Antibody substitutions against an HMA domain-containing protein

The target is an HMA domain-containing protein from Bacteroidota.

Target sequence: MKVLGMILSMLMITGLSYAQSTQEAEIKTSAECGSCKERLEGKLNYVGGIRFAELDVESKMLTVKFSPKKISLEEIRTIISELGYDADDVKANPEAVEKLPSCCKPGGMEK

Starting antibody Fv, heavy chain (HC) and light chain (LC), each numbered sequentially from its first residue: VH: QVQLQQPGSELVRPGASVKLSCKASGYDVYIKATHWVKQRPGQGLEWIGNIDPLLKTINYNEKFKRKATLTVDTSSNTAYMELSSLTSEDSAVYFCTVMQLEYWGQGTSVTVSS VL: DVVMTQTPLSLPVSLGDQASISCRSSQSLLEDDGNTFVHWYLQKPGQSPKLLIYKISNRASGVPDRFSGSGSGTDFTLKISRVEAEDLGVYFCSQATYLPATFGGGTKLEIK

A model of the two together, with the target as the first chain:
């Protein structure tokens, strides 16, 4: 009874102490094509605090490994929005969408 | 393919200013940070600063903070560096670079001569 | 500021020799939270630096496999397995992991 409580407390302390040098997350994006992949990866892989970023075009999921001490997940979502794409619940910046190449704008990928 | 086009040379007088251009192709200057580097004979390479319009950041090397001003014109896809109050110490080749110094322009040779 | 100490300053070789050039940083360039932007370049007279190796060990497009880069922390090395005539010139390392970005002093690879 009391031994289980002490074990859980030690596990929580241990979990806190070894986490946090880097994290991996997946971000749902509105990106649909190879040009979108190049645009997102070509920026994100040169942002401080991001170890790597990779977009799966079929699923529209962006995998990112990053350091929370240098950059937050919300800041990463904001960068994606400023590139002209939705990022989870963060909507694309409308002005950034206007700067997209024609093939990447809403309706540009529709046939 | 990434390319950065710079004018070959500029001849300017002491005390004047010069605005150096760096026209990008194969990428959007709004998205990728542009860096500037100075090279004098016998003095090696010196980083001047960078500008990242998407992140809204401008960083200067302290040595150049009062010498250089970095701007970008997204409509022409061109980055600019203005050098002010020119002296003979400003005579050098100035490069623009992108992708954390991976791609380089051909450089502009600035000669400050009376 | 990170100091990049590049050695040797001059490297005389015969064609076909192996060449090795070193850069040492004044502080660790390892960050567990980002890319390590350590690069190597060849510059010929009147030209811009040409990228050879980016992010320590990745060959740039079109660079022959006789060029290799390695290192971590404070010590970085460029190797040329068999020097050819077109390899002659001045080699630089750079770091852009910390601002201001900084450069090694250069190594002139020349025929002895």

All structures and binding outcomes described here are computed estimates, and only experiments could confirm them.

1. Design 1 carries one substitution, I31Q, in CDR-H1 of the HC. It is expected to be a far weaker binder than the starting antibody, which stays the template. There, I31 packs against target R39, K43 and L83, and its backbone hydrogen-bonds to K43. Q31 keeps only a hydrogen bond to R39, and neighbouring HC Y30 loses its packing on target K99. Probably one polar contact does not repay the lost hydrophobic packing.

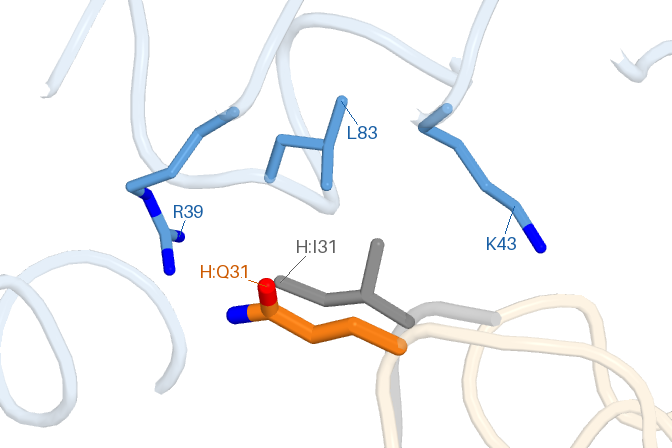
HC I31Q with target R39, K43 and L83; the old side chain is gray, the new one orange and the target's residues blue. Dashes in these pictures mark polar contacts in a single prediction; the text counts only contacts that most of the models share.

2. Design 2 combines two HC substitutions, I31D in CDR-H1 and L54F in CDR-H2. Predicted affinity falls sharply, and the template is unchanged. I31 has the contacts just described, while L54 packs on target E82 and L83. With both replaced, the model does not settle on a reliable arrangement, so the new contacts cannot be read and the loss cannot be divided. Charged D31 may be a poor substitute for a side chain that packs on L83.

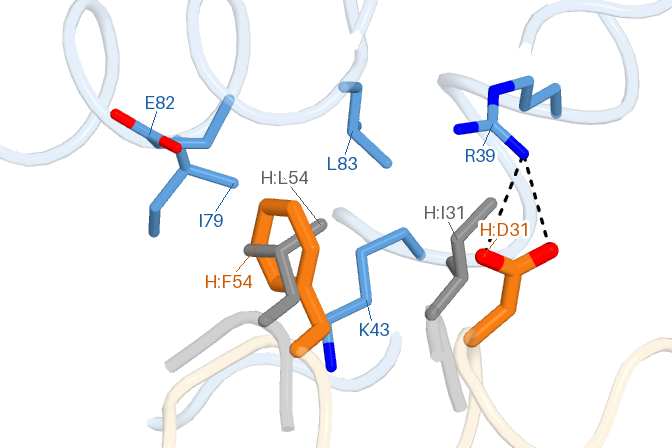
HC I31D and L54F with target R39, K43, I79, E82 and L83.

3. Design 3 pairs L54I in CDR-H2 with M99N in CDR-H3, both in the HC. It outperforms the template in silico, and both substitutions are carried forward. I54 still packs on target E82 and L83 and now reaches K43 as well; N99 packs on target Y46, as M99 did. Elsewhere, LC D33 gains packing on G49 and a side-chain hydrogen bond to that residue's backbone, while HC L55 loses K43. Isoleucine resembles leucine in size and greasiness, which probably explains why the packing survives. The gain belongs to the pair, since neither change is seen alone.

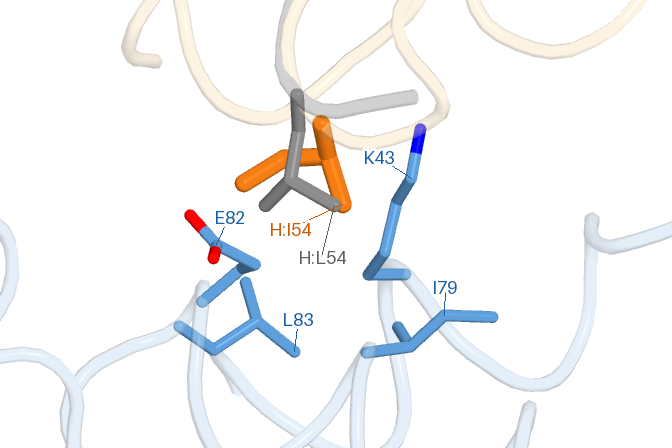
HC L54I with target K43, I79, E82 and L83.

4. Design 4 joins D52S in CDR-H2 of the HC to D32N in CDR-L1 of the LC. Predicted binding is greatly reduced, and the template stands. HC D52 forms a salt bridge with target K43; LC D32 packs on S21 and hydrogen-bonds to S67. No dependable pose emerges for the variant. Both substitutions remove a negative charge, which plausibly hurts beside a lysine-rich surface, but their shares cannot be separated.

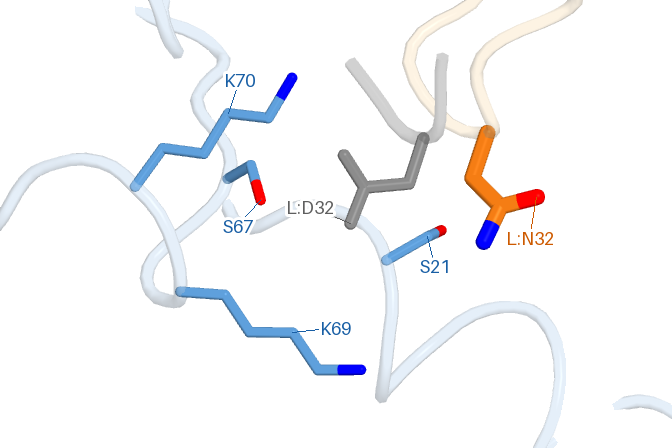
LC D32N, laid onto the earlier design's pose, with target S21, S67, K69 and K70.

5. Design 5 has a single substitution, A33R, in CDR-H1 of the HC. It underperforms the template in silico and is set aside. A33 makes only marginal contact with target K43. R33 gains a side-chain hydrogen bond to the backbone of target Y46, but it also brings a second positive charge close to K43. That repulsion likely outweighs the new bond.

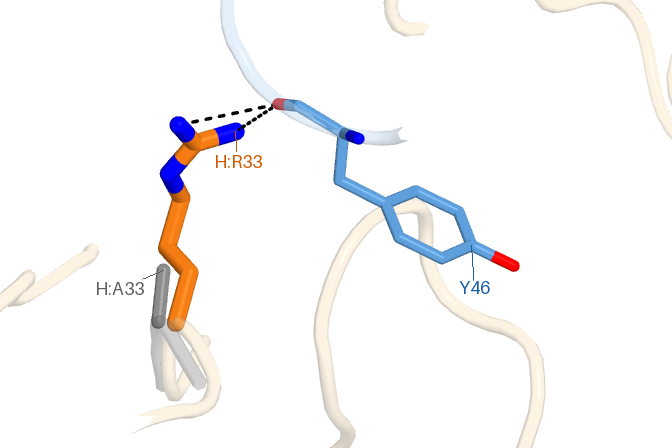
HC A33R with target Y46.

6. Design 6 carries D28L in CDR-H1 and L55F in CDR-H2, both in the HC. It is expected to be a weaker binder, so the template is kept. Residue 28 has only slight contact with the target before and after: D28 near R39, L28 near R39 and K99. F55 keeps the packing on I79 and adds K43 and V47. HC K32 also gains a hydrogen bond to the backbone of G42, while HC I31 loses its packing on K43. On balance, these contacts do not explain the decline, and neither substitution can be singled out.

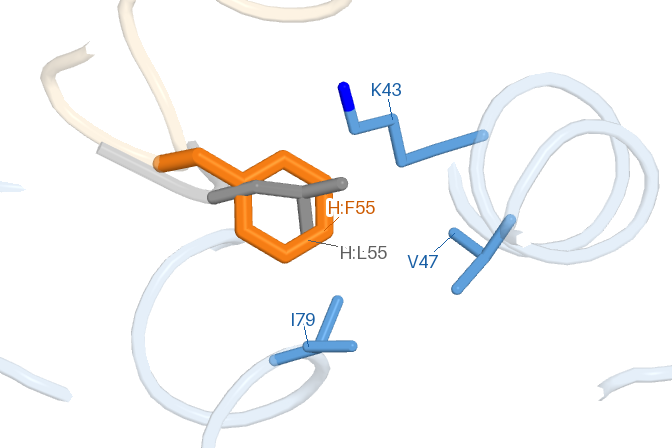
HC L55F with target K43, V47 and I79.

7. Design 7 combines D52E in CDR-H2 with N99V in CDR-H3, again in the HC. Predicted affinity decreases by a wide margin, and the template remains. D52 pairs with target K43 and N99 packs on target Y46; in the variant, neither new side chain is placed with confidence. Glutamate keeps the negative charge but is longer than aspartate, so side-chain length may matter here. The accompanying N99V leaves that unproven.

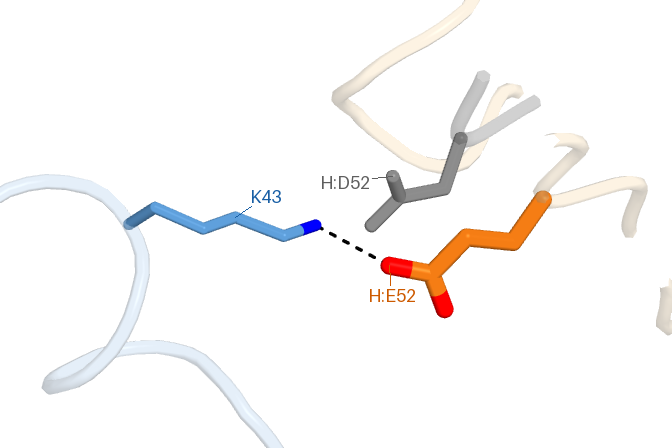
HC D52E with target K43.

8. Design 8 changes two neighbours in CDR-L1 of the LC, T36N and F37V. Predicted binding is improved, and both enter the template. Neither position has a steady contact with the target, before or after. Nearby, the backbone of LC D32 gains a hydrogen bond to target R51 and LC D33 packs on K70, while LC N35 loses its hydrogen bond to the backbone of I50. Any benefit is presumably indirect, perhaps through the loop itself, and it belongs to the pair.

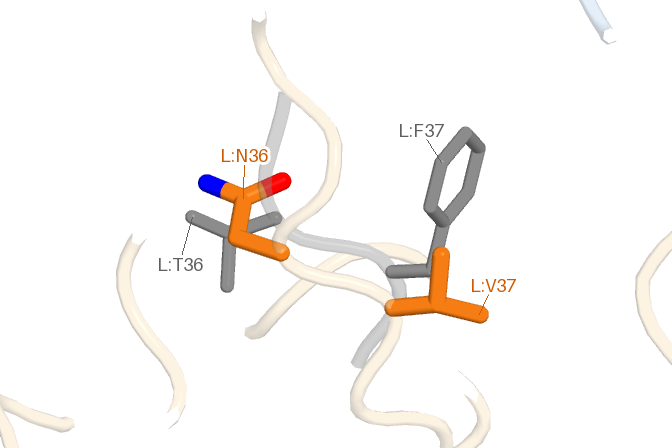
LC T36N and F37V, with no target residue close enough to be drawn.

9. Design 9 joins I54M in CDR-H2 of the HC to D32E in CDR-L1 of the LC. It underperforms in silico, and the template holds. M54 packs on the same target residues as I54: K43, E82 and L83. E32 packs on S21 but gives up the backbone hydrogen bond to R51. HC Y30 and I31 also lose packing on K99 and R39, and HC K56 loses a salt bridge with E82, though HC L55 gains K43. The lost contacts fit the result without showing which substitution is responsible.

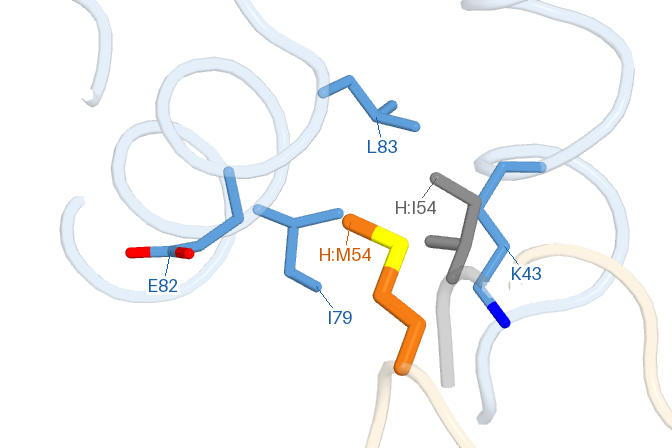
HC I54M with target K43, I79, E82 and L83.

10. Design 10 makes one substitution, D33N, in CDR-L1 of the LC. It is expected to be a much weaker binder, and the template is retained. D33 forms a salt bridge with target K70, packs on K70 and G49, and hydrogen-bonds to the backbone of G49. N33 only packs on K70. LC E31 loses its own salt bridge with K70 and the backbone of LC D32 its bond to R51, although HC K32 gains the backbone of G42. Asparagine is similar in size but neutral, so the missing charge is the likely cause.

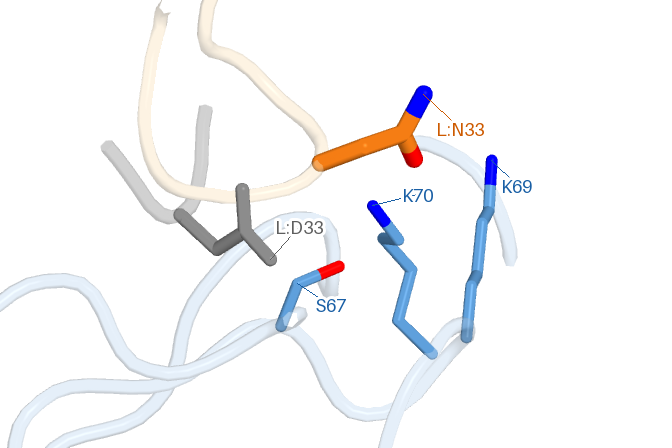
LC D33N, with the old binder laid onto the new pose, and target S67, K69 and K70.

11. Design 11 places D32W in CDR-L1 of the LC. Predicted affinity falls, and the template does not change. The backbone of D32 hydrogen-bonds to target R51; W32 instead packs on S21 and T22. Beside it, LC D33 loses its hydrogen bond to the backbone of G49 and its packing there. The bulky aromatic ring probably costs more by disturbing its neighbour than it earns from two small polar residues.

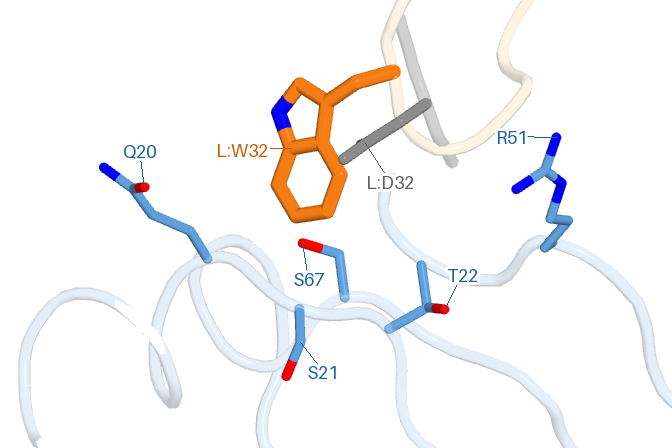
LC D32W with target Q20, S21, T22, R51 and S67.

12. Design 12 substitutes a single HC residue in CDR-H1, I31T. Predicted affinity rises, and T31 joins the template. I31 packs on target R39, K43 and L83 and bonds to K43 through its backbone. T31 gives up K43 but still packs on R39 and L83. Around it, HC D28 forms a salt bridge with R39, HC K32 hydrogen-bonds to the backbone of G42 and HC I54 adds I79, while LC D33 loses its bond to G49. Threonine is small and only partly polar, which may let it keep the essential packing.

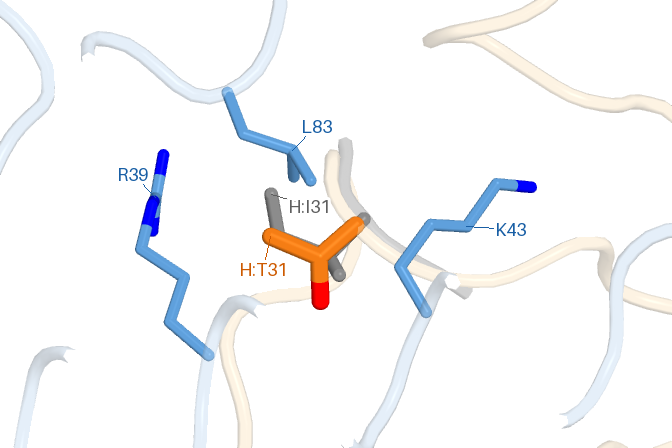
HC I31T with target R39, K43 and L83.

13. Design 13 puts arginine at two HC positions, I54R in CDR-H2 and N99R in CDR-H3. Predicted binding is far poorer, and the template stays. I54 packs on target K43, I79, E82 and L83, and N99 on Y46; the variant yields no trustworthy pose. Replacing greasy I54 with a charged side chain probably sacrifices packing on I79 and L83, but the effect of N99R is mixed in.

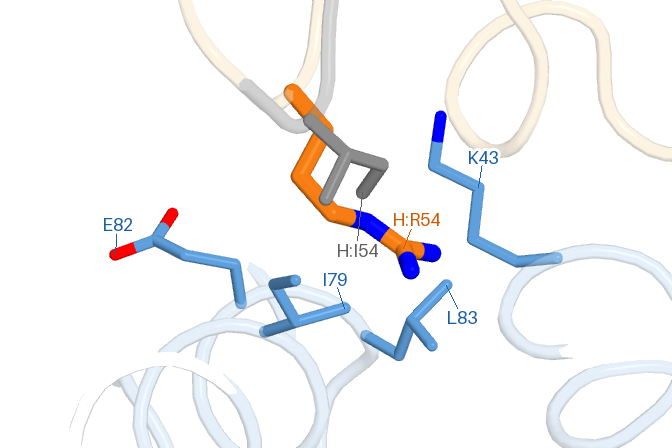
HC I54R, laid onto the earlier design's pose, with target K43, I79, E82 and L83.

14. Design 14 combines D28N in CDR-H1 with N99R in CDR-H3 of the HC. It falls far below the template in predicted binding and is not carried forward. D28 has a salt bridge with target R39, which neutral N28 cannot form; it has only slight contact with R39 and K99. R99 still packs on Y46. HC Y30 and K32 lose hydrogen bonds to the backbones of E82 and G42, and LC D33 loses packing on S67, against one new bond from LC K55 to the backbone of N45. The lost charge pair is a plausible contributor, not an isolated one.

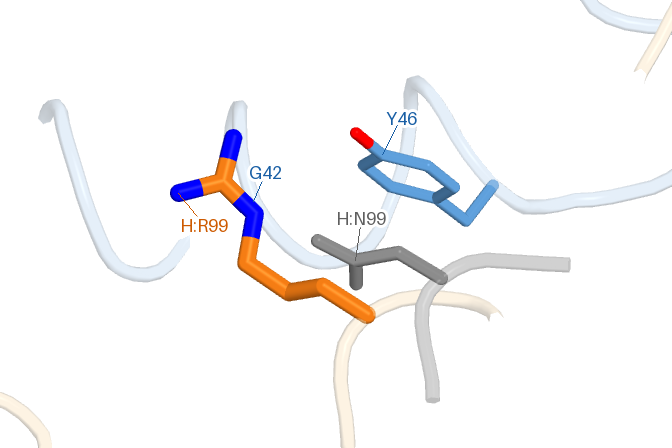
HC N99R with target G42 and Y46.

15. Design 15 pairs I54L in CDR-H2 with N99R in CDR-H3, both in the HC. It is expected to be a weaker binder, leaving the template in place. L54 packs on the same four residues as I54, and R99 even adds a hydrogen bond to its packing on target Y46. Yet HC Y30 loses its bond to the backbone of E82, HC T31 its packing on R39 and HC K56 its salt bridge with E82. Added positive charge may suit this lysine-rich target poorly, though this design alone cannot separate the two changes.

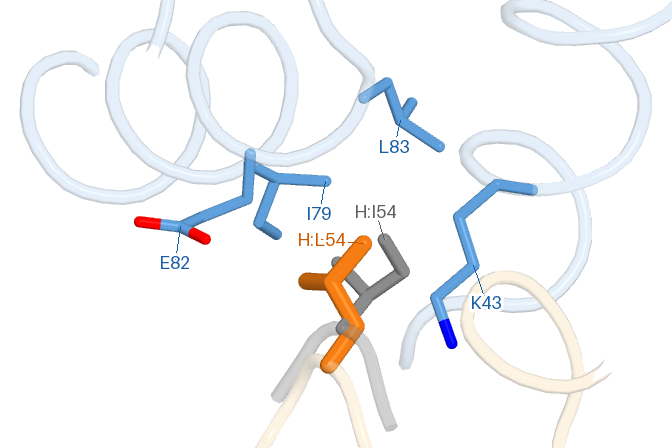
HC I54L with target K43, I79, E82 and L83.

16. Design 16 joins D52W in CDR-H2 of the HC to E31F in CDR-L1 of the LC. Predicted affinity drops steeply, and the template is unaltered. HC D52 pairs with target K43, and LC E31 packs on K70 and forms a salt bridge with it. The variant has no reliable pose. Two acids facing lysines give way to neutral aromatics, so lost charge pairing is a reasonable inference for the two together.

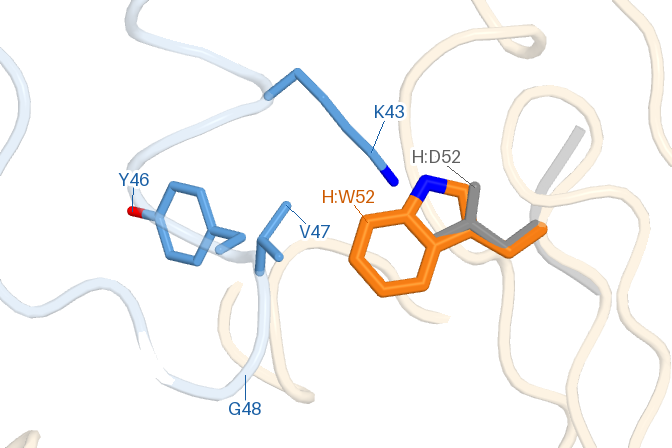
HC D52W, laid onto the earlier design's pose, with target K43, Y46, V47 and G48.

17. Design 17 carries D52K in CDR-H2 of the HC and D32L in CDR-L1 of the LC. It underperforms badly in silico, and the template persists. HC D52 has its salt bridge with target K43, and LC D32 has one with K69. Neither replacement can be placed dependably. K52 would set like charge against K43 and L32 cannot pair with K69, which probably explains the joint loss.

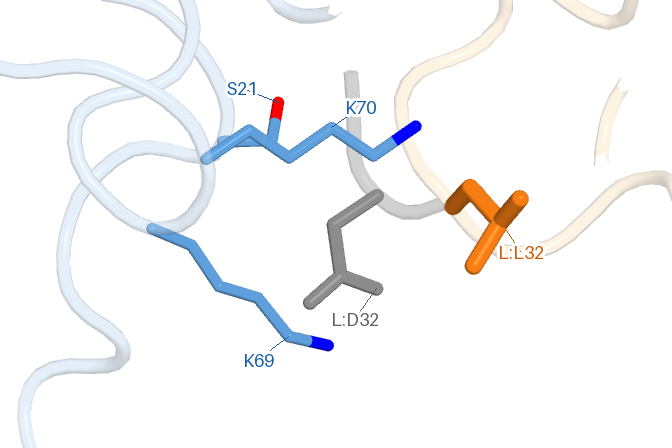
LC D32L, laid onto the earlier design's pose, with target S21, K69 and K70.

18. Design 18 contains I54L alone, in CDR-H2 of the HC. Predicted binding is essentially unchanged, and the template keeps I54. L54 packs on target K43, I79, E82 and L83, just as I54 does. HC Y30 loses its bond to the backbone of E82 and HC K56 its salt bridge with E82, apparently at little cost. Since L54 is neutral by itself, the decline in design 15 probably comes from N99R.

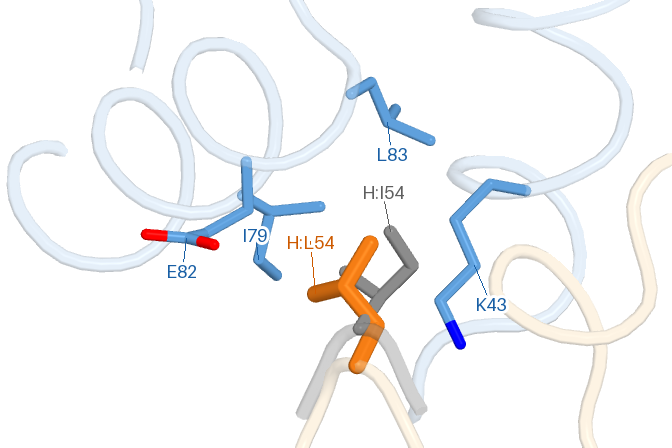
HC I54L with target K43, I79, E82 and L83.

The best design overall is the template set by design 12, with I31T, L54I and M99N in the HC and T36N and F37V in the LC. It is expected to be a far stronger binder than the starting antibody.

Final sequence, HC and LC: VH: QVQLQQPGSELVRPGASVKLSCKASGYDVYTKATHWVKQRPGQGLEWIGNIDPILKTINYNEKFKRKATLTVDTSSNTAYMELSSLTSEDSAVYFCTVNQLEYWGQGTSVTVSS VL: DVVMTQTPLSLPVSLGDQASISCRSSQSLLEDDGNNVVHWYLQKPGQSPKLLIYKISNRASGVPDRFSGSGSGTDFTLKISRVEAEDLGVYFCSQATYLPATFGGGTKLEIK

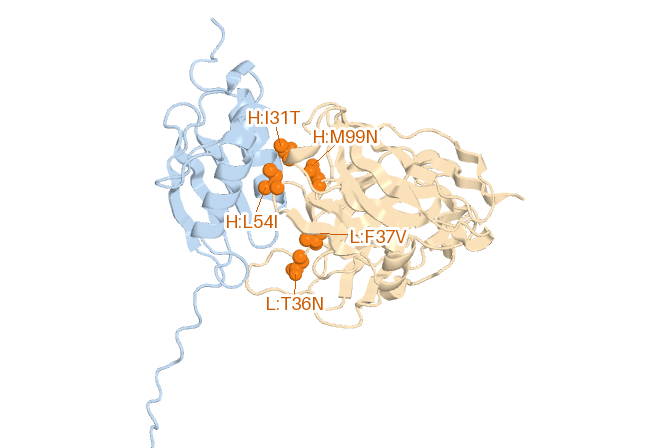
The whole final complex, target pale blue and binder pale orange, with the side chains that differ from the start as orange spheres.

For this target, the predictions favor acids facing its lysines. LC D33, beside K70, has the clearest support, because neutral N33 alone is costly. HC D52, beside K43, is never replaced without loss, even by glutamate, but always alongside another change. LC E31 and D32 fit the same pattern with less certainty; only D32W is seen alone. HC D28, near R39, is also best left acidic, again with shared evidence.

HC 54 calls for a medium-sized aliphatic side chain against I79 and L83: isoleucine and leucine look equivalent, while arginine fares badly in company. HC 31 favors a small side chain that still packs on R39 and L83, as threonine does and glutamine does not. At HC 99, beside Y46, asparagine serves well and arginine is best avoided. Arginine at HC 33, close to K43, is also disfavored. More contact is not always better, as L55F with D28L and D32W suggest. Finally, LC N36 and V37 help as a pair without touching the target, so the residues supporting a loop deserve attention too.